# Fitting a nanobody to a bacterial bAvd-like protein

How does a binder grip a surface where charged and polar side chains lie among nonpolar ones? Burying hydrocarbon is favorable, but each polar group stripped of water needs a new partner. This site, formed by the helices and loops of a bacterial bAvd-like domain-containing protein, poses that problem to a 119-residue nanobody.

Target sequence: MCAKVYPHQNFYAKSKQTAHDTPLFRATYKLYLAWYRHCQIIPKKDRFAIGQKTENLLLEIMTLVVAAYHTKDASRKREILFQINLKSESVKILFRLAKDVRAIEQQHYIDYESRLQEIGKMIGGWIRQTQSSSIG

Starting nanobody: EVQLVESGGGLVQPGRSLTLSCAASGFTFDVYYMGWYRQAPGKQRELVAAIVSSWYRYADSVKGRFTISRDNAKNSIYLQMNSLRPEDTALYYCARADPGSYFDDAGYWGQGTQVTVSS

All structures here are predicted, and the binding outcomes are computed from their interfaces, not measured. Each mutant is compared with the parent sequence, meaning the best design so far. Edits are always in the binder, and numbering is sequential along each chain.

## Tyr56Asp

How is binding affected by Tyr56Asp in CDR2? Negatively, the prediction says, so the parent sequence stays. Neither design settles into a reliable pose, so contacts cannot explain the loss.

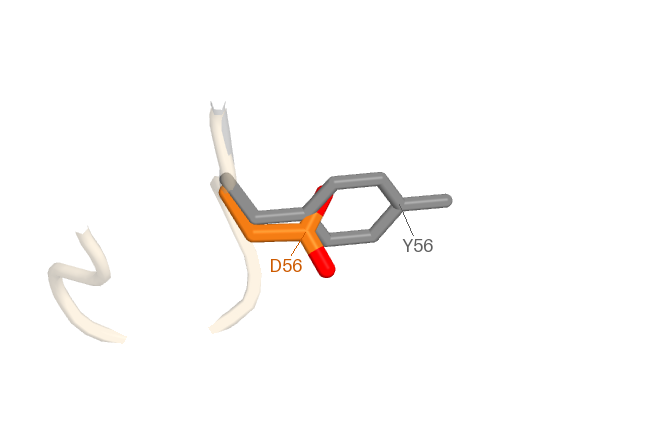
Tyr56Asp, with the old binder laid onto the new pose, shows the old side chain in gray and the new in orange; target residues, blue in close-ups, are too distant to draw. Throughout, dashed lines are the polar contacts of just the one model drawn; the text goes by what most predictions agree on, which may be fewer bonds.

## Ser53Asp, Trp55Tyr and Tyr58Arg

True or false: Ser53Asp, Trp55Tyr and Tyr58Arg together weaken binding. False, predicted binding strengthens, and all three CDR2 edits are carried forward.

A well-defined pose now appears. Binder Asp53 forms a salt bridge with target Arg37. Binder Tyr55 rests against target Ala34, His38, His108 and Tyr112 and hydrogen-bonds to Arg115. Binder Arg58 holds target Glu105 through a salt bridge and a backbone hydrogen bond. Matching charges plausibly helps, though this mutant cannot divide the credit.

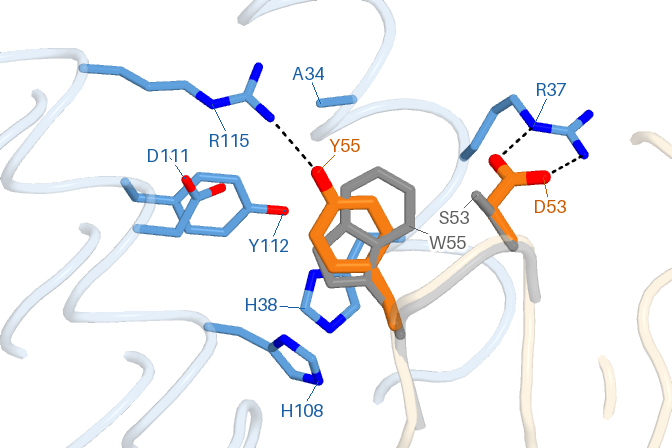
Trp55Tyr and Ser53Asp are shown with target residues including Arg37, His38, His108 and Tyr112.

## Tyr56Thr

If the Tyr56Thr mutant were built, would it beat the parent sequence? Probably not; it is predicted to fall short.

Binder Tyr56 lies against target Glu105, Gln107 and His108, hydrogen-bonding to Gln107 and, through its backbone, to His108. With threonine, the pose becomes uncertain. Threonine keeps a hydroxyl but, like aspartate, is probably too short to replace the ring.

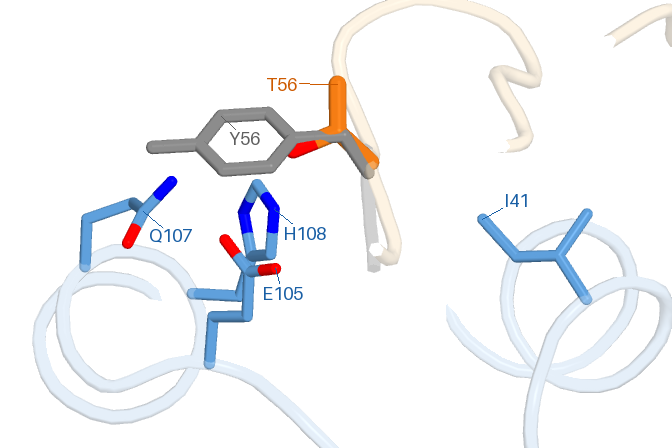
Tyr56Thr is shown with target Ile41, Glu105, Gln107 and His108.

## Ser101Phe

Would the Ser101Phe mutant outcompete the parent sequence? Plausibly not; they look evenly matched in the models, and serine stays.

In CDR3, Ser101 only grazes target Gln40, and phenylalanine finds no lasting partner. The backbone of binder Val31 gains a hydrogen bond to target Arg37, while binder Phe103 loses its backbone bond to target Gln40 and binder Asp104 its salt bridge to target Arg47.

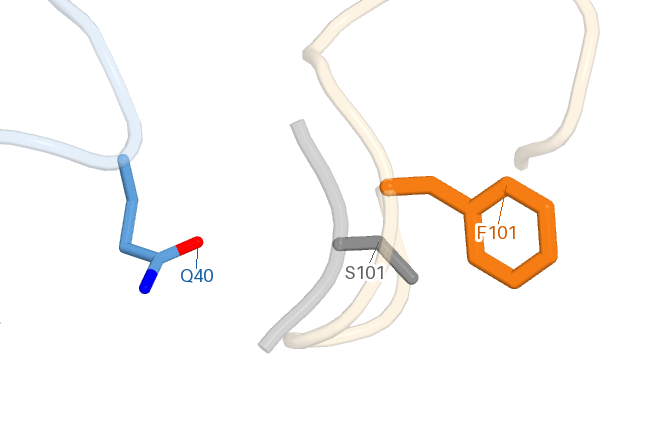
Ser101Phe is shown with target Gln40.

## Arg58Lys, Ser101Asp and Phe103Pro

How is predicted binding affected by Arg58Lys, Ser101Asp and Phe103Pro? It isn't, really, and none is kept.

Lys58 retains the backbone hydrogen bond to target Glu105, while the salt bridge passes to binder Lys63. Asp101 and Pro103 give up their predecessors' contacts with target Gln40, and binder Asp104 parts from target Arg47. New backbone hydrogen bonds from binder Asp30 and Val31 to target Arg37 may offset these losses.

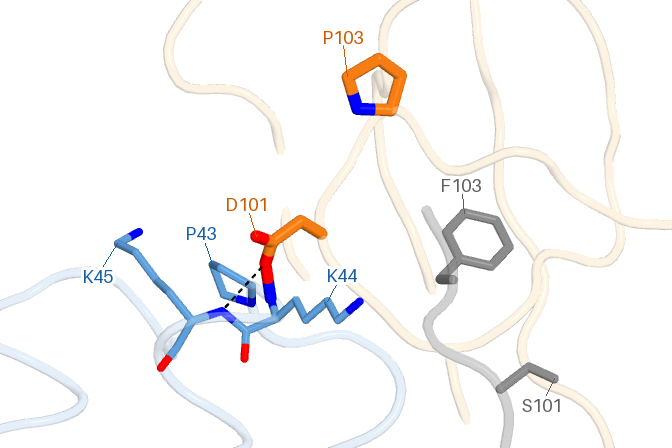
Phe103Pro and Ser101Asp are shown with target Pro43, Lys44 and Lys45, the old binder laid onto the new pose.

## Tyr55Phe

True or false: Tyr55Phe makes the nanobody a weaker binder. False; its modelled binding barely shifts, and tyrosine stays.

Removing the hydroxyl removes the hydrogen bond to target Arg115, but the ring still covers target Ala34, His38, His108 and Tyr112. Packing therefore seems to be this position's main contribution.

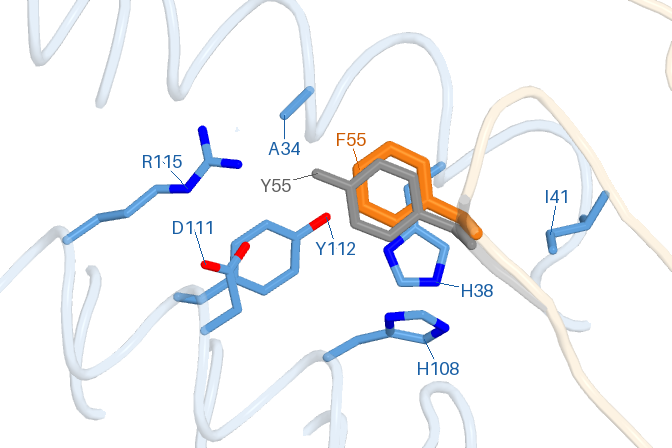
Tyr55Phe is shown with target residues including Ala34, His38, His108, Tyr112 and Arg115.

## Asp53Tyr, Tyr56Leu and Arg58Tyr

Would a mutant built with Asp53Tyr, Tyr56Leu and Arg58Tyr beat the parent sequence? Probably not; it is predicted to fall far short.

The edits remove the salt-bridge partners of target Arg37 and Glu105, along with the ring beside target Gln107 and His108. No reliable pose remains, and the cost of each edit cannot be separated.

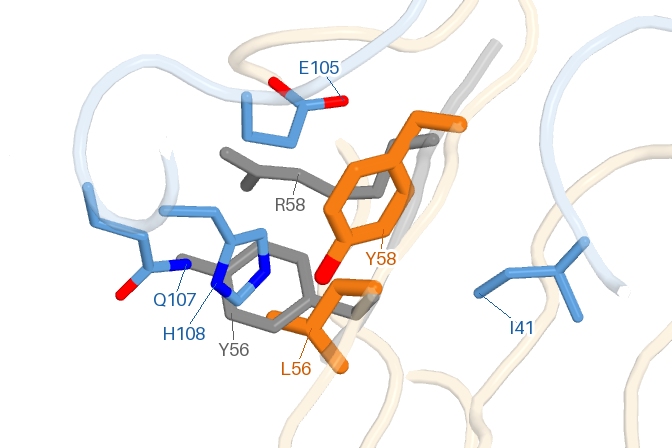
Tyr56Leu and Arg58Tyr are shown with target Ile41, Glu105, Gln107 and His108.

## Arg58Tyr

Would a mutant with Arg58Tyr alone outcompete the parent sequence? No, it is expected to lose.

Arginine offers target Glu105 both a salt bridge and a backbone hydrogen bond, whereas tyrosine leaves the pose unresolved. Since tyrosine has the same backbone groups, the positive side chain probably helps seat this part of CDR2.

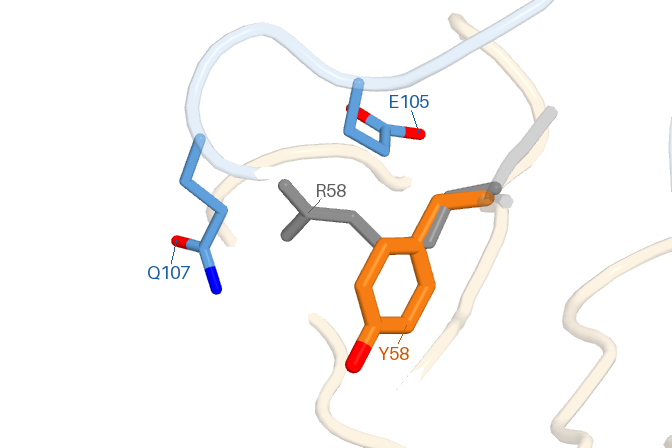
Arg58Tyr is shown with target Glu105 and Gln107.

## Val31Asp

How is binding affected by Val31Asp in CDR1? Positively, by a large predicted margin, and Asp31 joins the parent sequence.

Valine and aspartate both merely brush target Arg37, so direct contacts do not explain the gain. One possibility is that a carboxylate is drawn to this arginine-rich surface at a distance, while tolerating water better than valine does.

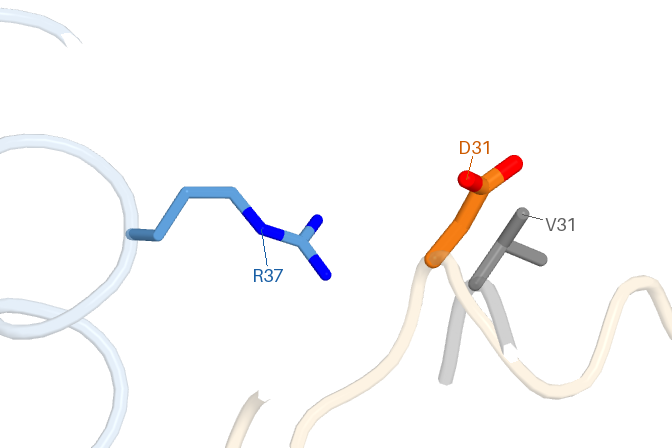
Val31Asp is shown with target Arg37.

## Arg57Lys

True or false: Arg57Lys in CDR2 weakens binding. True, predicted binding weakens, so arginine stays.

Arg57 lies along target Ile41, Ile42 and Pro43 and hydrogen-bonds to the Ile41 backbone. Lysine instead touches target Pro43 and Ala103 and bonds to the backbone of target Arg102. Binder Tyr102 gains contact with target Lys44, but binder Asp104 loses its bridge to target Arg47. With charge unchanged, arginine's reach and flat guanidinium group probably make the difference.

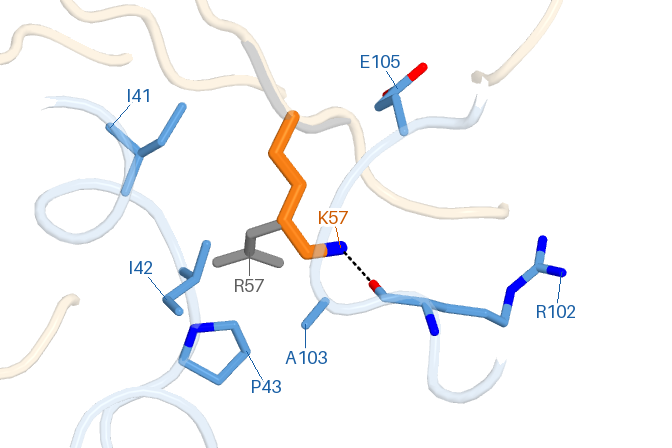
Arg57Lys is shown with target Ile41, Ile42, Pro43, Arg102, Ala103 and Glu105.

## Tyr33Leu

Assuming the Tyr33Leu mutant were built, would it beat the parent sequence? Most likely yes, by prediction, and this CDR1 edit is kept.

Tyrosine touches target Gln40 and Ile41, and leucine only Gln40. However, the backbones of binder Pro99 and Ser101 now hydrogen-bond to that glutamine. The smaller side chain may give CDR3 room to settle against the target.

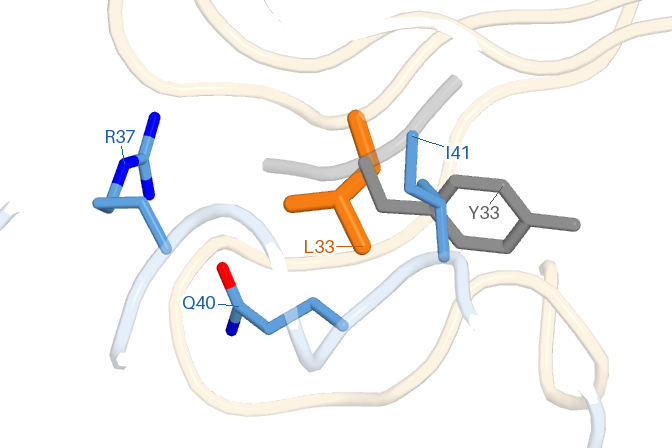
Tyr33Leu is shown with target Arg37, Gln40 and Ile41.

## Leu33Tyr, Val52Ile and Tyr56Asp

Would a mutant with Leu33Tyr, Val52Ile and Tyr56Asp outcompete the parent sequence? No, it is predicted to lose heavily.

Before the edits, Leu33 meets target Gln40, Val52 sits against target Arg37 and Ile41, and Tyr56 engages target Glu105, Gln107 and His108. Afterward, no dependable pose emerges. Tyr33 and Asp56 each fare worse in single-edit comparisons, so Ile52 need not be at fault.

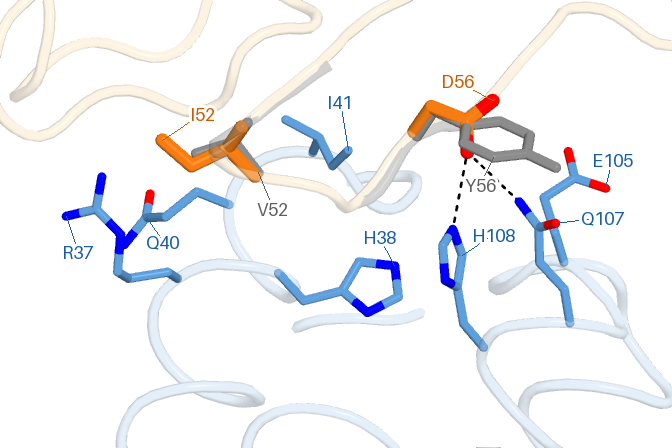
Tyr56Asp and Val52Ile are shown with target residues including Arg37, Ile41, Glu105 and His108.

## Tyr102Ser

How is binding affected by Tyr102Ser in CDR3? Negatively, as modelled, so tyrosine stays.

The ring spans target Cys39, Gln40 and Arg47, whereas serine offers only a hydrogen bond to Arg47. Binder Leu33 gains contact with target Ile41, but binder Pro99 and Ser101 lose their bonds to target Gln40. The ring may both cover the helix and brace its own loop.

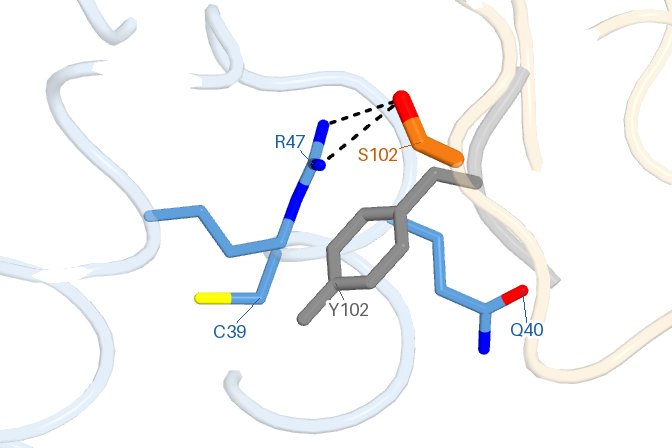
Tyr102Ser is shown with target Cys39, Gln40 and Arg47.

## Gly100Tyr

True or false: Gly100Tyr weakens binding. False; computed binding hardly moves, and glycine stays.

Glycine skims target Gln40, and tyrosine only skims target Tyr36 and Gln40. This CDR3 position apparently has room for a ring but little use for one.

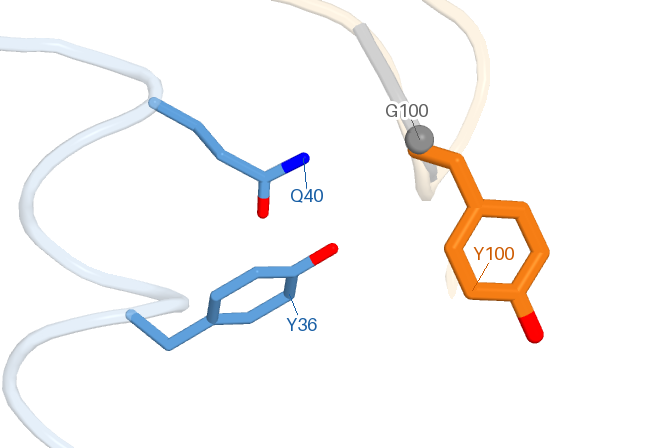
Gly100Tyr is shown with target Tyr36 and Gln40.

## Ser101Glu

If built, would the Ser101Glu mutant beat the parent sequence? Probably not; they are predicted to be even, and serine stays.

Glutamate makes only glancing contact with target Gln40, which loses its hydrogen bonds to the binder backbone at positions 99 and 101. A new bond from binder Asp104 to the backbone of target Lys44 may compensate.

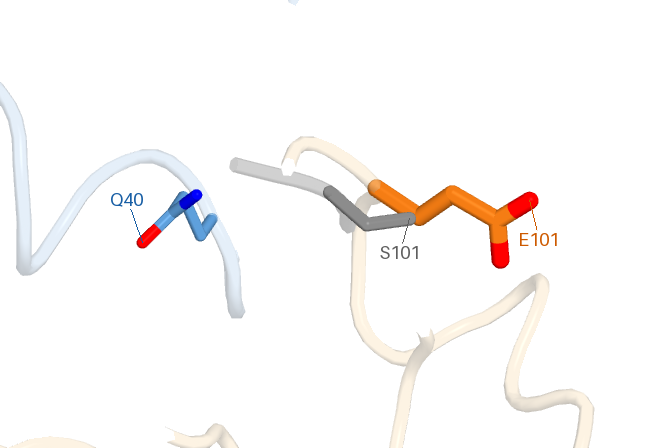
Ser101Glu is shown with target Gln40.

## Arg58Pro

Would the Arg58Pro mutant outcompete the parent sequence? No, the prediction has it losing.

Proline touches target Glu105 but makes neither arginine's salt bridge nor its backbone hydrogen bond. Binder Lys63 bridges to Glu105 instead, and binder Pro99 loses its bond to target Gln40. The Lys58 mutant keeps the backbone bond and holds level, which suggests that proline's lack of a backbone NH or of a charge matters.

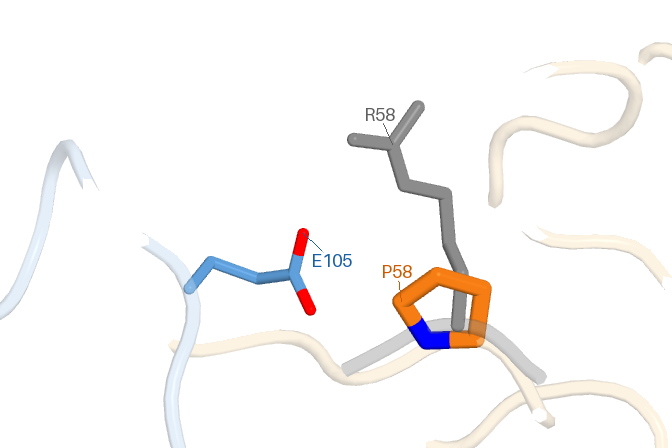
Arg58Pro is shown with target Glu105.

## What this target wants from a binder

The best design carries Val31Asp, Tyr33Leu, Ser53Asp, Trp55Tyr and Tyr58Arg, and is predicted to bind far better than the start, in a well-defined pose.

Its sequence: EVQLVESGGGLVQPGRSLTLSCAASGFTFDDYLMGWYRQAPGKQRELVAAIVDSYYRRADSVKGRFTISRDNAKNSIYLQMNSLRPEDTALYYCARADPGSYFDDAGYWGQGTQVTVSS

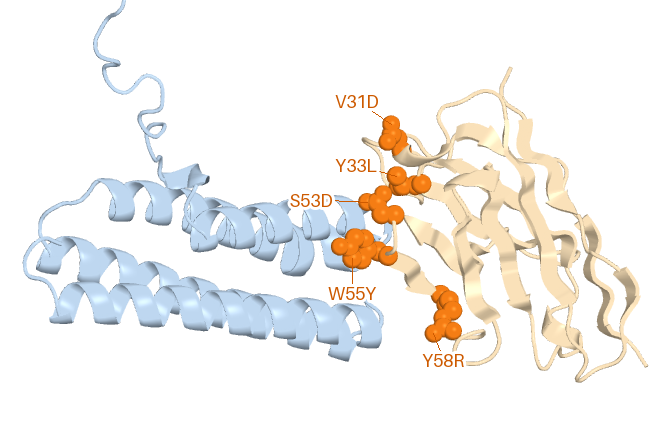
The whole final complex shows the target in pale blue, the binder in pale orange and the side chains that differ from the start as orange spheres.

The predictions favor an interface built around CDR2. It presents an aromatic ring at 55, tyrosine at 56, arginine at 57 along target Ile41 to Pro43, and a positive side chain at 58 facing target Glu105. Aspartates at binder positions 31 and 53 appear to suit target Arg37, although Asp53 is never tested alone. Around target Gln40, the models prefer leucine to tyrosine at binder position 33, and tyrosine to serine at 102.

Binder positions 100 and 101 tolerate the edits tried without predicted gain. The edits to avoid are those that remove the ring at 56 or 102, shorten Arg57 to lysine, or put tyrosine or proline at 58.